Engineer: The target is a DUF6705 domain-containing protein from Flavobacteriaceae. Its site combines several strands with loops rich in aromatic and charged residues, and the binder is an 83-residue minibinder.

Target sequence: MKNIIYINLLVIGLTLSCKAQSPIVSLDAPTTTPSGAYLKDLNNELDKFEGTWIFTEGTITFTITLEKKEMVYDGFKYYSDELFGAYSYTTNGVEIVNTFPLITETETDLDNTNIGGNYIIPNNLYVACDDCAPDERRVKLYFSDPERPYLSVSTVLRYIQDGNVPGQDEQITATIFPHGGMLPDENSPSTIRVPYGEYLMVKE

Starting binder: MRPEILVVILNKKTVLGPDRYILDVDGEDGEFSQLEFTRDGDTYRAKNLNSGAEYEVTAEAFDSLKKIPNRVPKLVLPVTRLN

Predicted starting complex, target first:
């Protein structure tokens, strides 16, 4: 008699849980996706960019650290998978910018990250890439200078070399490029403090 | 003046004041734009700073900007095209 009651309560609980579950769809789901949906990185395309990546050239050190956070609520409609992180840029022994101290451990506080996102570029056309295969998939992140927030900048990540090959480091490129932005006044800096361009980065 | 639905990926929300927001967005084709949202009294406007397209938005849509995070994978905005 008790086992039948527990089975019935379990079945009721499962059905209520199913009704509470929102659909799980890809990051690029259509406009008809219902509120509360989980836009998931179904192919783990963000995972390979996790970690600490370092570019060195002469006295320059440029460091990016990325972490995939799953099921992040946007405070509005959707849950999604997203890369979050920080970066630093040092030249001639001087730290020019460092966003690591700006990160806070808040559930939805995206204002404290200066690199992150989840946009998958599905081809070599948008953000043109002459040496990409036509169907090469890339990740586009926002990239900001916290002292120059009026500048709109992105970084595109390409996965270059697998770390599972003996004798080879894991490598990505991060290409940093501007979209523009309106200067608050004529004396405001017009570029971020990290130079634009392509950085071949090695996993720490 | 015609109704339109903007569907964008929000990459960054910049708050310039209680009545002014700039949204860095990618369109469905991946093309980047900045959308400036402004309030003047009871009038709520959006302007695509890259294309020059101008819109009127509802008070509800404008007020929702206070609540949305800086990054949203899909932001759907009903608007009225002015030009």
């Amino acid at each position: 008699m008790k086992n039948i009651i527990y089975i019935n309560l379990l079945v009721i609980g499962l059905t209520l849980s199913c009704k509470a579950q929102s659909p799980i769809v890809s990051l690029d789901a259509p406009t008809t996706t219902p509120s509360g949906a989980y836009l998931k990185d179904l192919n783990n395309e963000l995972d390979k960019f996790e970690g600490t990546w370092i570019f060195t050239e002469g006295t320059i050190t440029f460091t990016i650290t990325l972490e995939k956070k799953e099921m992040v609520y946007d405070g509005f409609k959707y849950y999604s998978d997203e890369l979050f992180g920080a970066y630093s840029y040092t030249t001639n022994g001087v730290e020019i910018v460092n966003t690591f101290p700006l990160i806070t451990e808040t559930e939805t506080d995206l204002d404290n990250t200066n690199i992150g996102g989840n946009y998958i570029i599905p081809n070599n056309l948008y953000v043109a890439c002459d040496d990409c295969a036509p169907d090469e998939r890339r990740v586009k992140l926002y990239f900001s200078d916290p002292e120059r927030p009026y500048l709109s900048v992105s970084t595109v990540l390409r996965y270059i070399q697998d770390g599972n090959v003996p004798g080879q480091d894991e490598q990505i490129t991060a290409t940093i490029f501007p979209h523009g932005g309106m200067l608050p006044d004529e004396n405001s800096p017009s570029t971020i403090r990290v130079p634009y361009g392509e950085y071949l980065m090695v996993k720490e | 003046m015609r109704p339109e639905i903007l569907v964008v990926i929000l990459n960054k929300k910049t708050v310039l004041g209680p009545d002014r927001y700039i949204l860095d967005v990618d369109g469905e084709d991946g093309e980047f734009s900045q959308l400036e949202f402004t309030r003047d009294g009871d009038t709520y406007r959006a302007k695509n700073l890259n294309s020059g397209a101008e819109y009127e938005v509802t008070a509800e849509a404008f007020d929702s900007l206070k609540k949305i995070p800086n990054r949203v994978p899909k932001l759907v905005l009903p608007v009225t095209r002015l030009n």

How is each mutant judged?

Analyst: Structures and outcomes alike come from computer prediction, with nothing measured in a lab. Each mutant is compared with the template, meaning the best design so far.

Engineer: What comes of V to T at position 72 with P to D at position 78?

Analyst: The pair is predicted to strengthen binding and becomes the template. Both sit in the binder's sixth strand. V72 rests against target D74, which T72 only grazes. P78 has no lasting contact, whereas D78 forms a salt bridge with target K77. Pairing those charges may help, but the substitutions come together, so neither earns the credit alone.

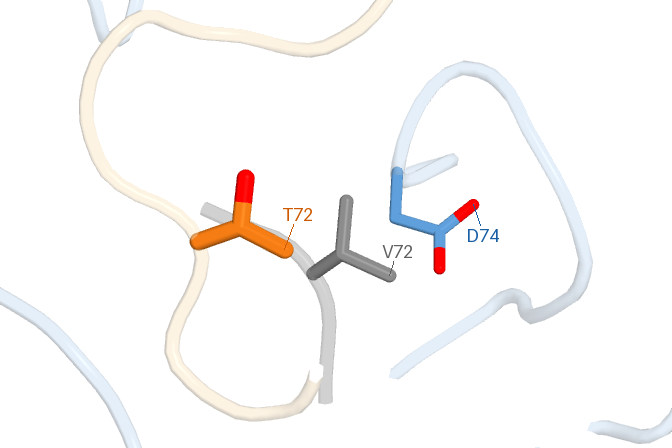
V to T at position 72 beside target D74, with the old side chain gray, the new one orange and the target blue. In every panel, a dashed line is a polar contact in that particular model; a bond that most other predictions lack is treated as absent in the text.

Engineer: And V to Y at position 7 with N to A at position 70?

Analyst: This mutant ranks worse, so the template stays. Position 7, in the first strand, touches target T31 either way. In the loop, A70 keeps the backbone hydrogen bond to target D111 but loses the asparagine's packing against it. That loss or the tyrosine's bulk could be responsible.

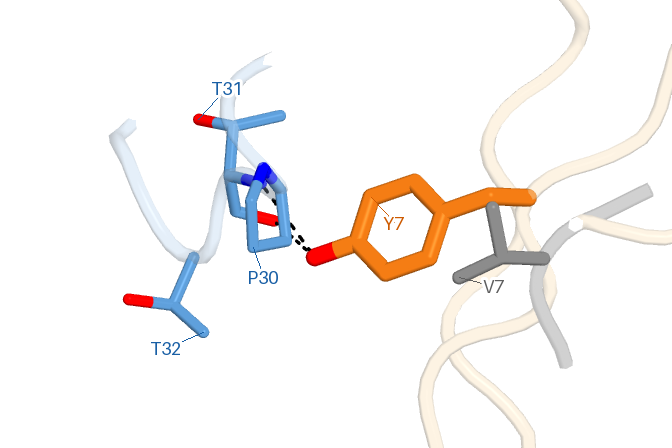
V to Y at position 7, with target P30, T31 and T32.

Engineer: What about P to R at position 73?

Analyst: Predicted affinity increases greatly, and R73 joins the template. The proline, in the sixth strand, lies against target G117 and N118. Arginine instead reaches target D74 and makes a salt bridge with target E82, so a long, positive side chain seems to suit this acidic patch. Removing proline may also let the strand settle more easily.

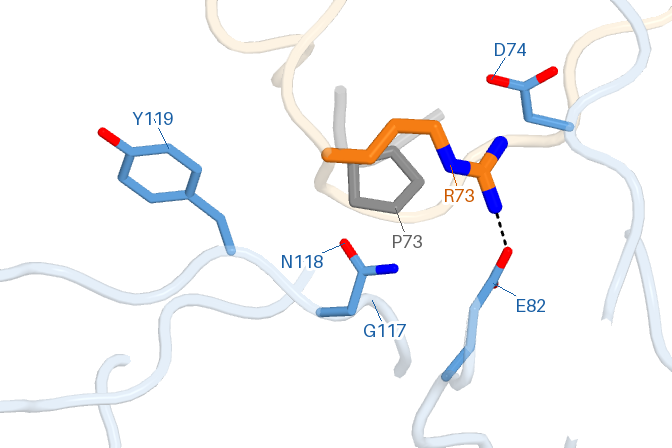
P to R at position 73, with target D74, E82, G117 and N118.

Engineer: How does I to L at position 9 fare?

Analyst: It is expected to be a much weaker binder, and I9 stays. Both side chains pack from the first strand against target Y119 and Y126, so their partners do not explain the drop. Isoleucine branches nearer the backbone, which may suit the strand and the fit against those rings. Binder K74 also loses touch with target Y119.

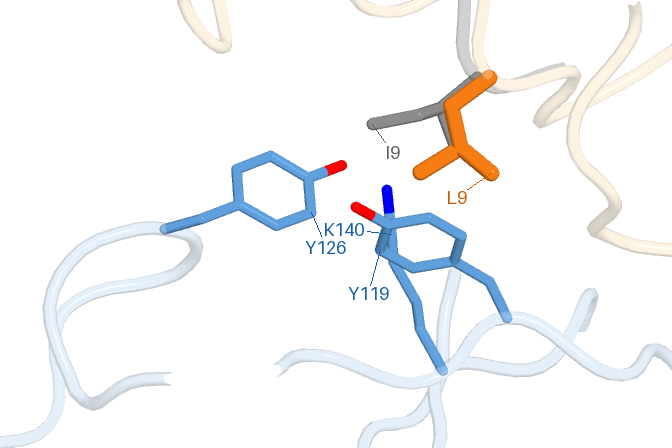
I to L at position 9, with target Y119, Y126 and K140.

Engineer: Take I to M at position 9 with K to L at position 12.

Analyst: The calculation strongly disfavors the pair, and it is dropped. M9 keeps target Y119 but loses Y126. Along the same strand, K12 hydrogen-bonds to the backbone of target P149 and lies against target Y150, L151 and S152. Leucine, lacking a polar tip, retains only Y150 and S152. Either substitution could be costly.

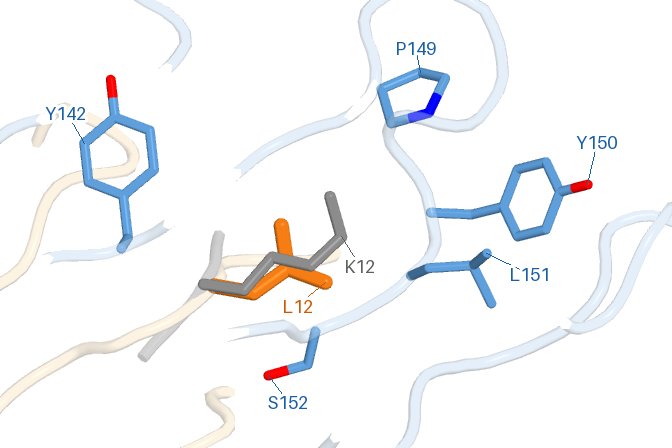
K to L at position 12, with target P149, Y150, L151 and S152.

Engineer: What happens with K to R at position 13 and Y to F at position 21?

Analyst: The mutant ranks better, and both carry forward. These positions, in the first and second strands, have no stable contact with the target before or after. Elsewhere, hydrogen bonds appear from binder N11 to target H179 and from the backbone of binder V76 to target K77. The benefit may be indirect, and its source is unclear.

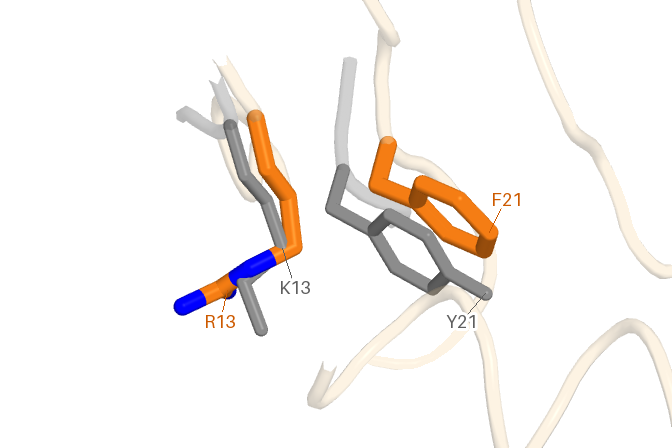
K to R at position 13 and Y to F at position 21, with no target residue near enough to draw.

Engineer: And D to P at position 26?

Analyst: That is predicted to weaken binding, so D26 remains. From the second strand, the aspartate forms a salt bridge with target K140 and a hydrogen bond with target Y126. Proline can supply neither and leans on target H179, while binder N11 loses its bonds to target K140 and H179. The substitution probably disrupts a shared polar network and may strain the strand.

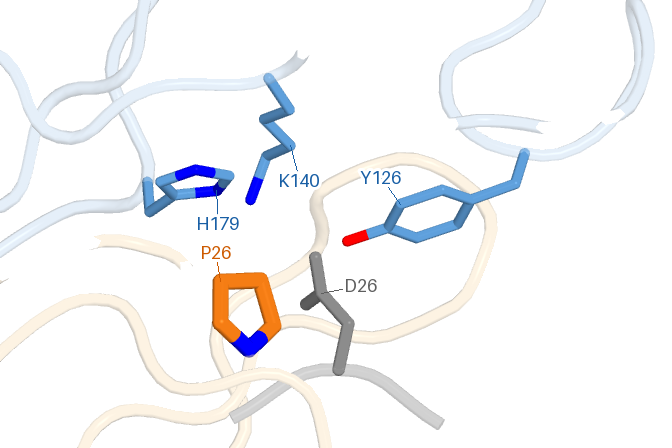
D to P at position 26, with target Y126, K140 and H179.

Engineer: How about F to H at position 32 with L to I at position 75?

Analyst: Predicted affinity is about the same, and the template stands. In the third strand, either ring lies against target H179. In the sixth, I75 meets target F76 more fully than L75 does, without a net benefit for the pair.

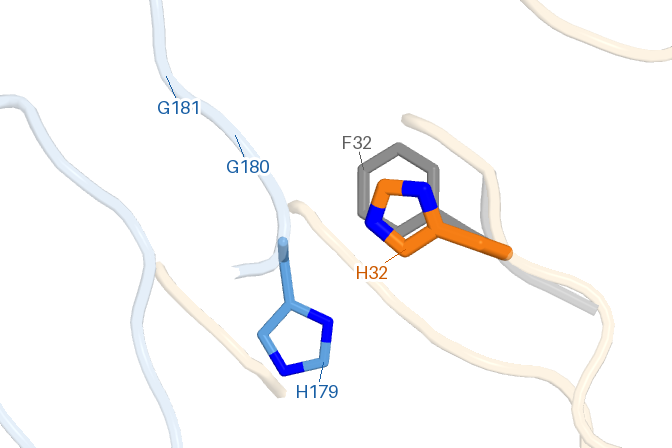
F to H at position 32, with target H179, G180 and G181.

Engineer: What of V to P at position 15 with I to M at position 68?

Analyst: The mutant ranks about level and is not kept. Position 15, in the first strand, has no steady partner either way. Loop residue 68 trades target F76 for D74, while binder A61 picks up target F76, which may compensate.

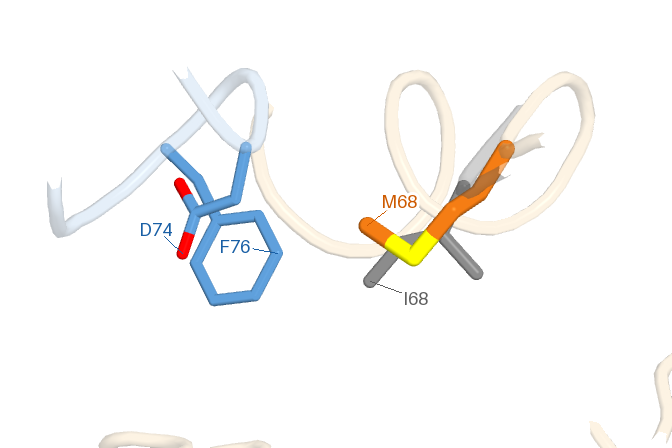
I to M at position 68, with target D74 and F76.

Engineer: Suppose the starting residues return, with T to V at position 72 and D to P at position 78.

Analyst: The calculation shows little preference, so T72 and D78 stay. In this template, position 72 makes backbone-to-backbone hydrogen bonds with target G116 and N118 and packs against target K140 and L141. Valine, similar in shape, preserves these contacts. P78 gives up the salt bridge to target K77, which therefore looks dispensable here. A pair that helps one template need not matter in a later one.

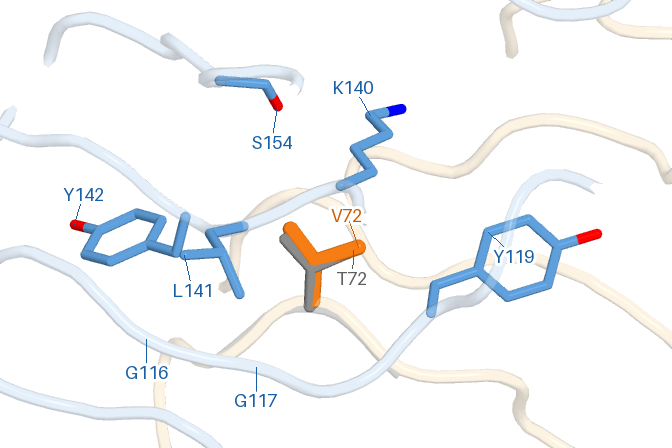
T to V at position 72, with target G116, K140, L141 and Y142.

Engineer: What does R to E at position 71 do?

Analyst: Predicted binding hardly changes, and R71 is retained. This loop arginine has a salt bridge with target E82, and glutamate puts a like charge there instead. It still touches target G116, however, and adds a hydrogen bond to the backbone of target G117. Perhaps that offsets the repulsion, or the original bridge contributes little.

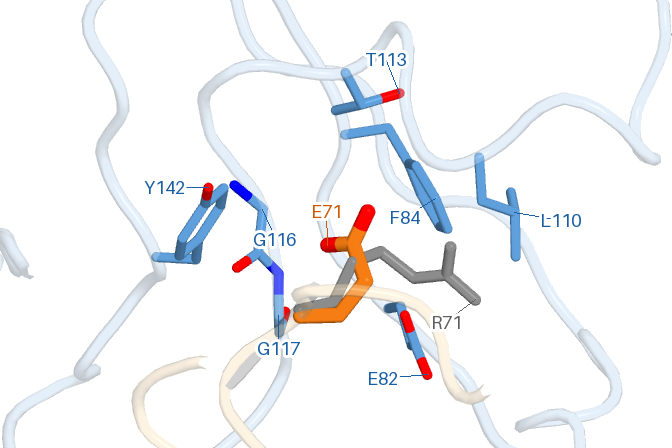
R to E at position 71, with target E82, G116 and G117.

Engineer: And P to A at position 69 with L to I at position 75?

Analyst: It is expected to bind about as well, leaving the template as it is. Alanine rests against target D111 just as proline does, suggesting the loop does not need the ring. I75 again sits closer to target F76 than leucine, with no overall gain.

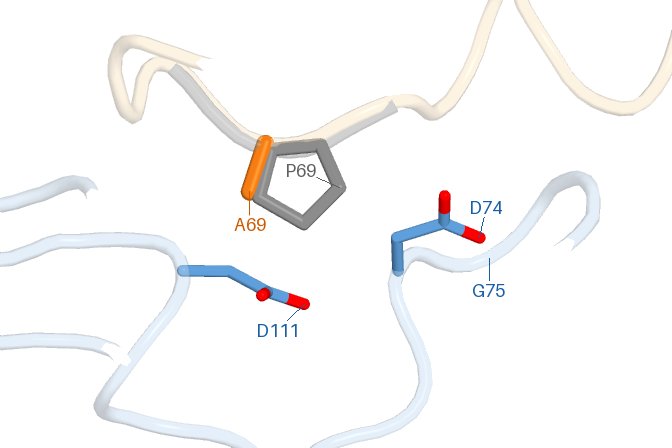
P to A at position 69, with target D74, G75 and D111.

Engineer: What follows from N to W at position 11 with L to F at position 65?

Analyst: Predicted affinity decreases sharply, and neither is kept. N11, in the first strand, hydrogen-bonds to target K140 and H179. Tryptophan loses those bonds and lies against target S152 and H179. Helix position 65 touches target F76 either way. Binder T72 also loses its backbone bond to target G116, so added bulk may displace the interface, though the blame cannot be assigned to one substitution.

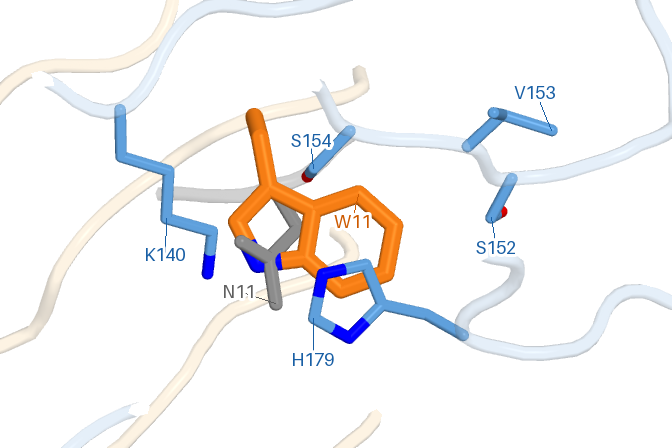
N to W at position 11, with target K140, S152 and H179.

Engineer: How does Q to Y at position 34 compare?

Analyst: Its rank is essentially unchanged, so Q34 stays. The glutamine, in the third strand, has no regular partner, while tyrosine reaches target M182. That extra contact apparently adds little.

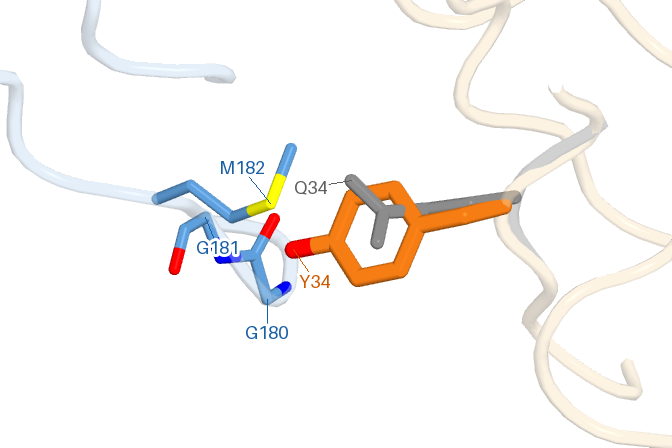
Q to Y at position 34, with target G180, G181 and M182.

Engineer: Consider I to W at position 9 with L to I at position 65.

Analyst: This mutant ranks far worse and is set aside. I65 preserves the helix's contact with target F76. W9 touches target Y119 but loses Y126, and binder K74 and V76 lose target Y119 and T31, respectively. A poor fit at position 9 would agree with the other replacements there, although I65 may contribute.

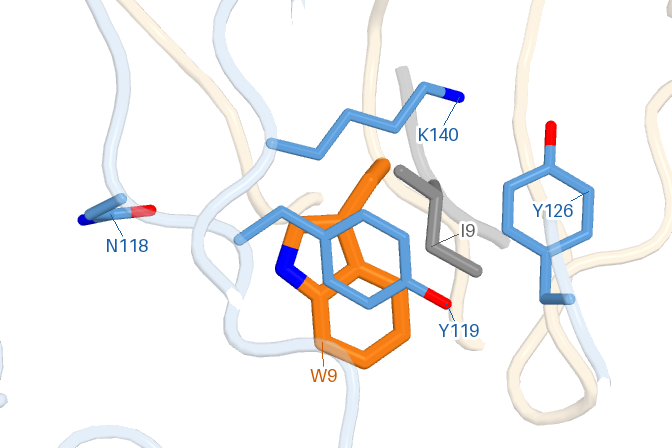
I to W at position 9, with target N118, Y119, Y126 and K140.

Engineer: And R to L at position 71 with T to E at position 72?

Analyst: The pair is disfavored by the calculation and is not adopted. L71 exchanges the salt bridge to target E82 for contact with target L110. E72 keeps the backbone pairing, extends it to target Y119, and gains a salt bridge with target K140 and a hydrogen bond to target S154. Burying a charge may cost more than those bonds repay, but the leucine's effect is not separated. Binder R73 also loses contact with target D74.

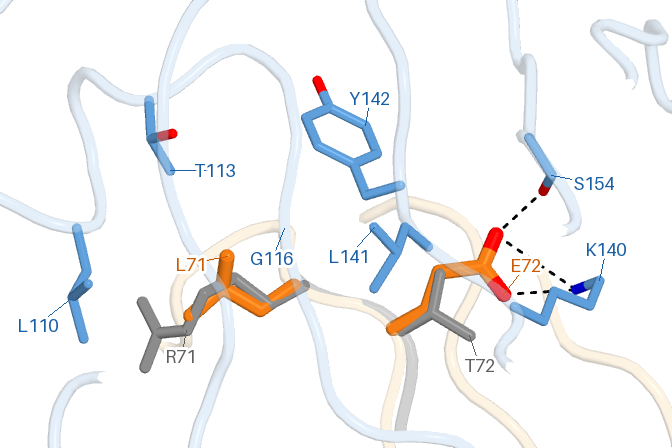
T to E at position 72 and R to L at position 71, with target L110, G116, K140 and S154.

Engineer: Which design is best overall?

Analyst: The template carrying R13, F21, T72, R73 and D78. It ranks far better than the start, and its interface is predicted with confidence.

Final binder: MRPEILVVILNKRTVLGPDRFILDVDGEDGEFSQLEFTRDGDTYRAKNLNSGAEYEVTAEAFDSLKKIPNRTRKLVLDVTRLN

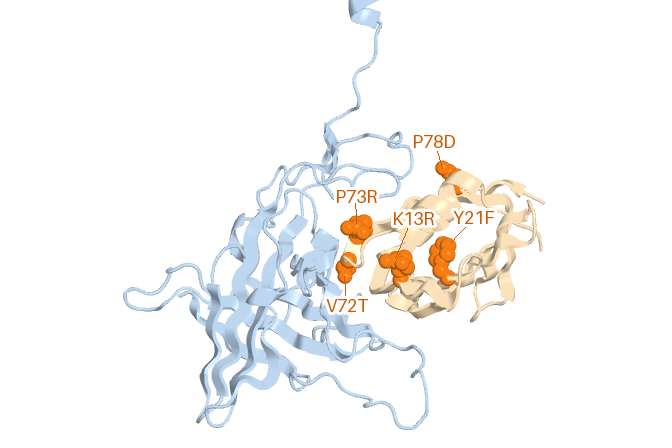
The whole final complex, with the target pale blue, the binder pale orange and side chains that differ from the start as orange spheres.

Engineer: So what does this target want from a binder?

Analyst: The predictions favor arginine at position 73, facing target D74 and E82, and isoleucine at position 9, against target Y119 and Y126. They also favor aspartate at position 26, bonded to target K140 and Y126. Single substitutions support each of these. Paired ones suggest keeping a small polar residue at 11, lysine at 12, and a compact threonine or valine at 72, whose backbone pairs with the target's. Hydrophobic residues at 65, 68 and 77 cover target F76 in the model.

Positions 32, 34, 68, 69, 71, 75 and 78 each tolerate a change, so an added contact or salt bridge does not guarantee a gain. The predictions argue against leucine at 9 and proline at 26 and, less directly, against methionine or tryptophan at 9, tryptophan at 11, leucine at 12 and glutamate at 72.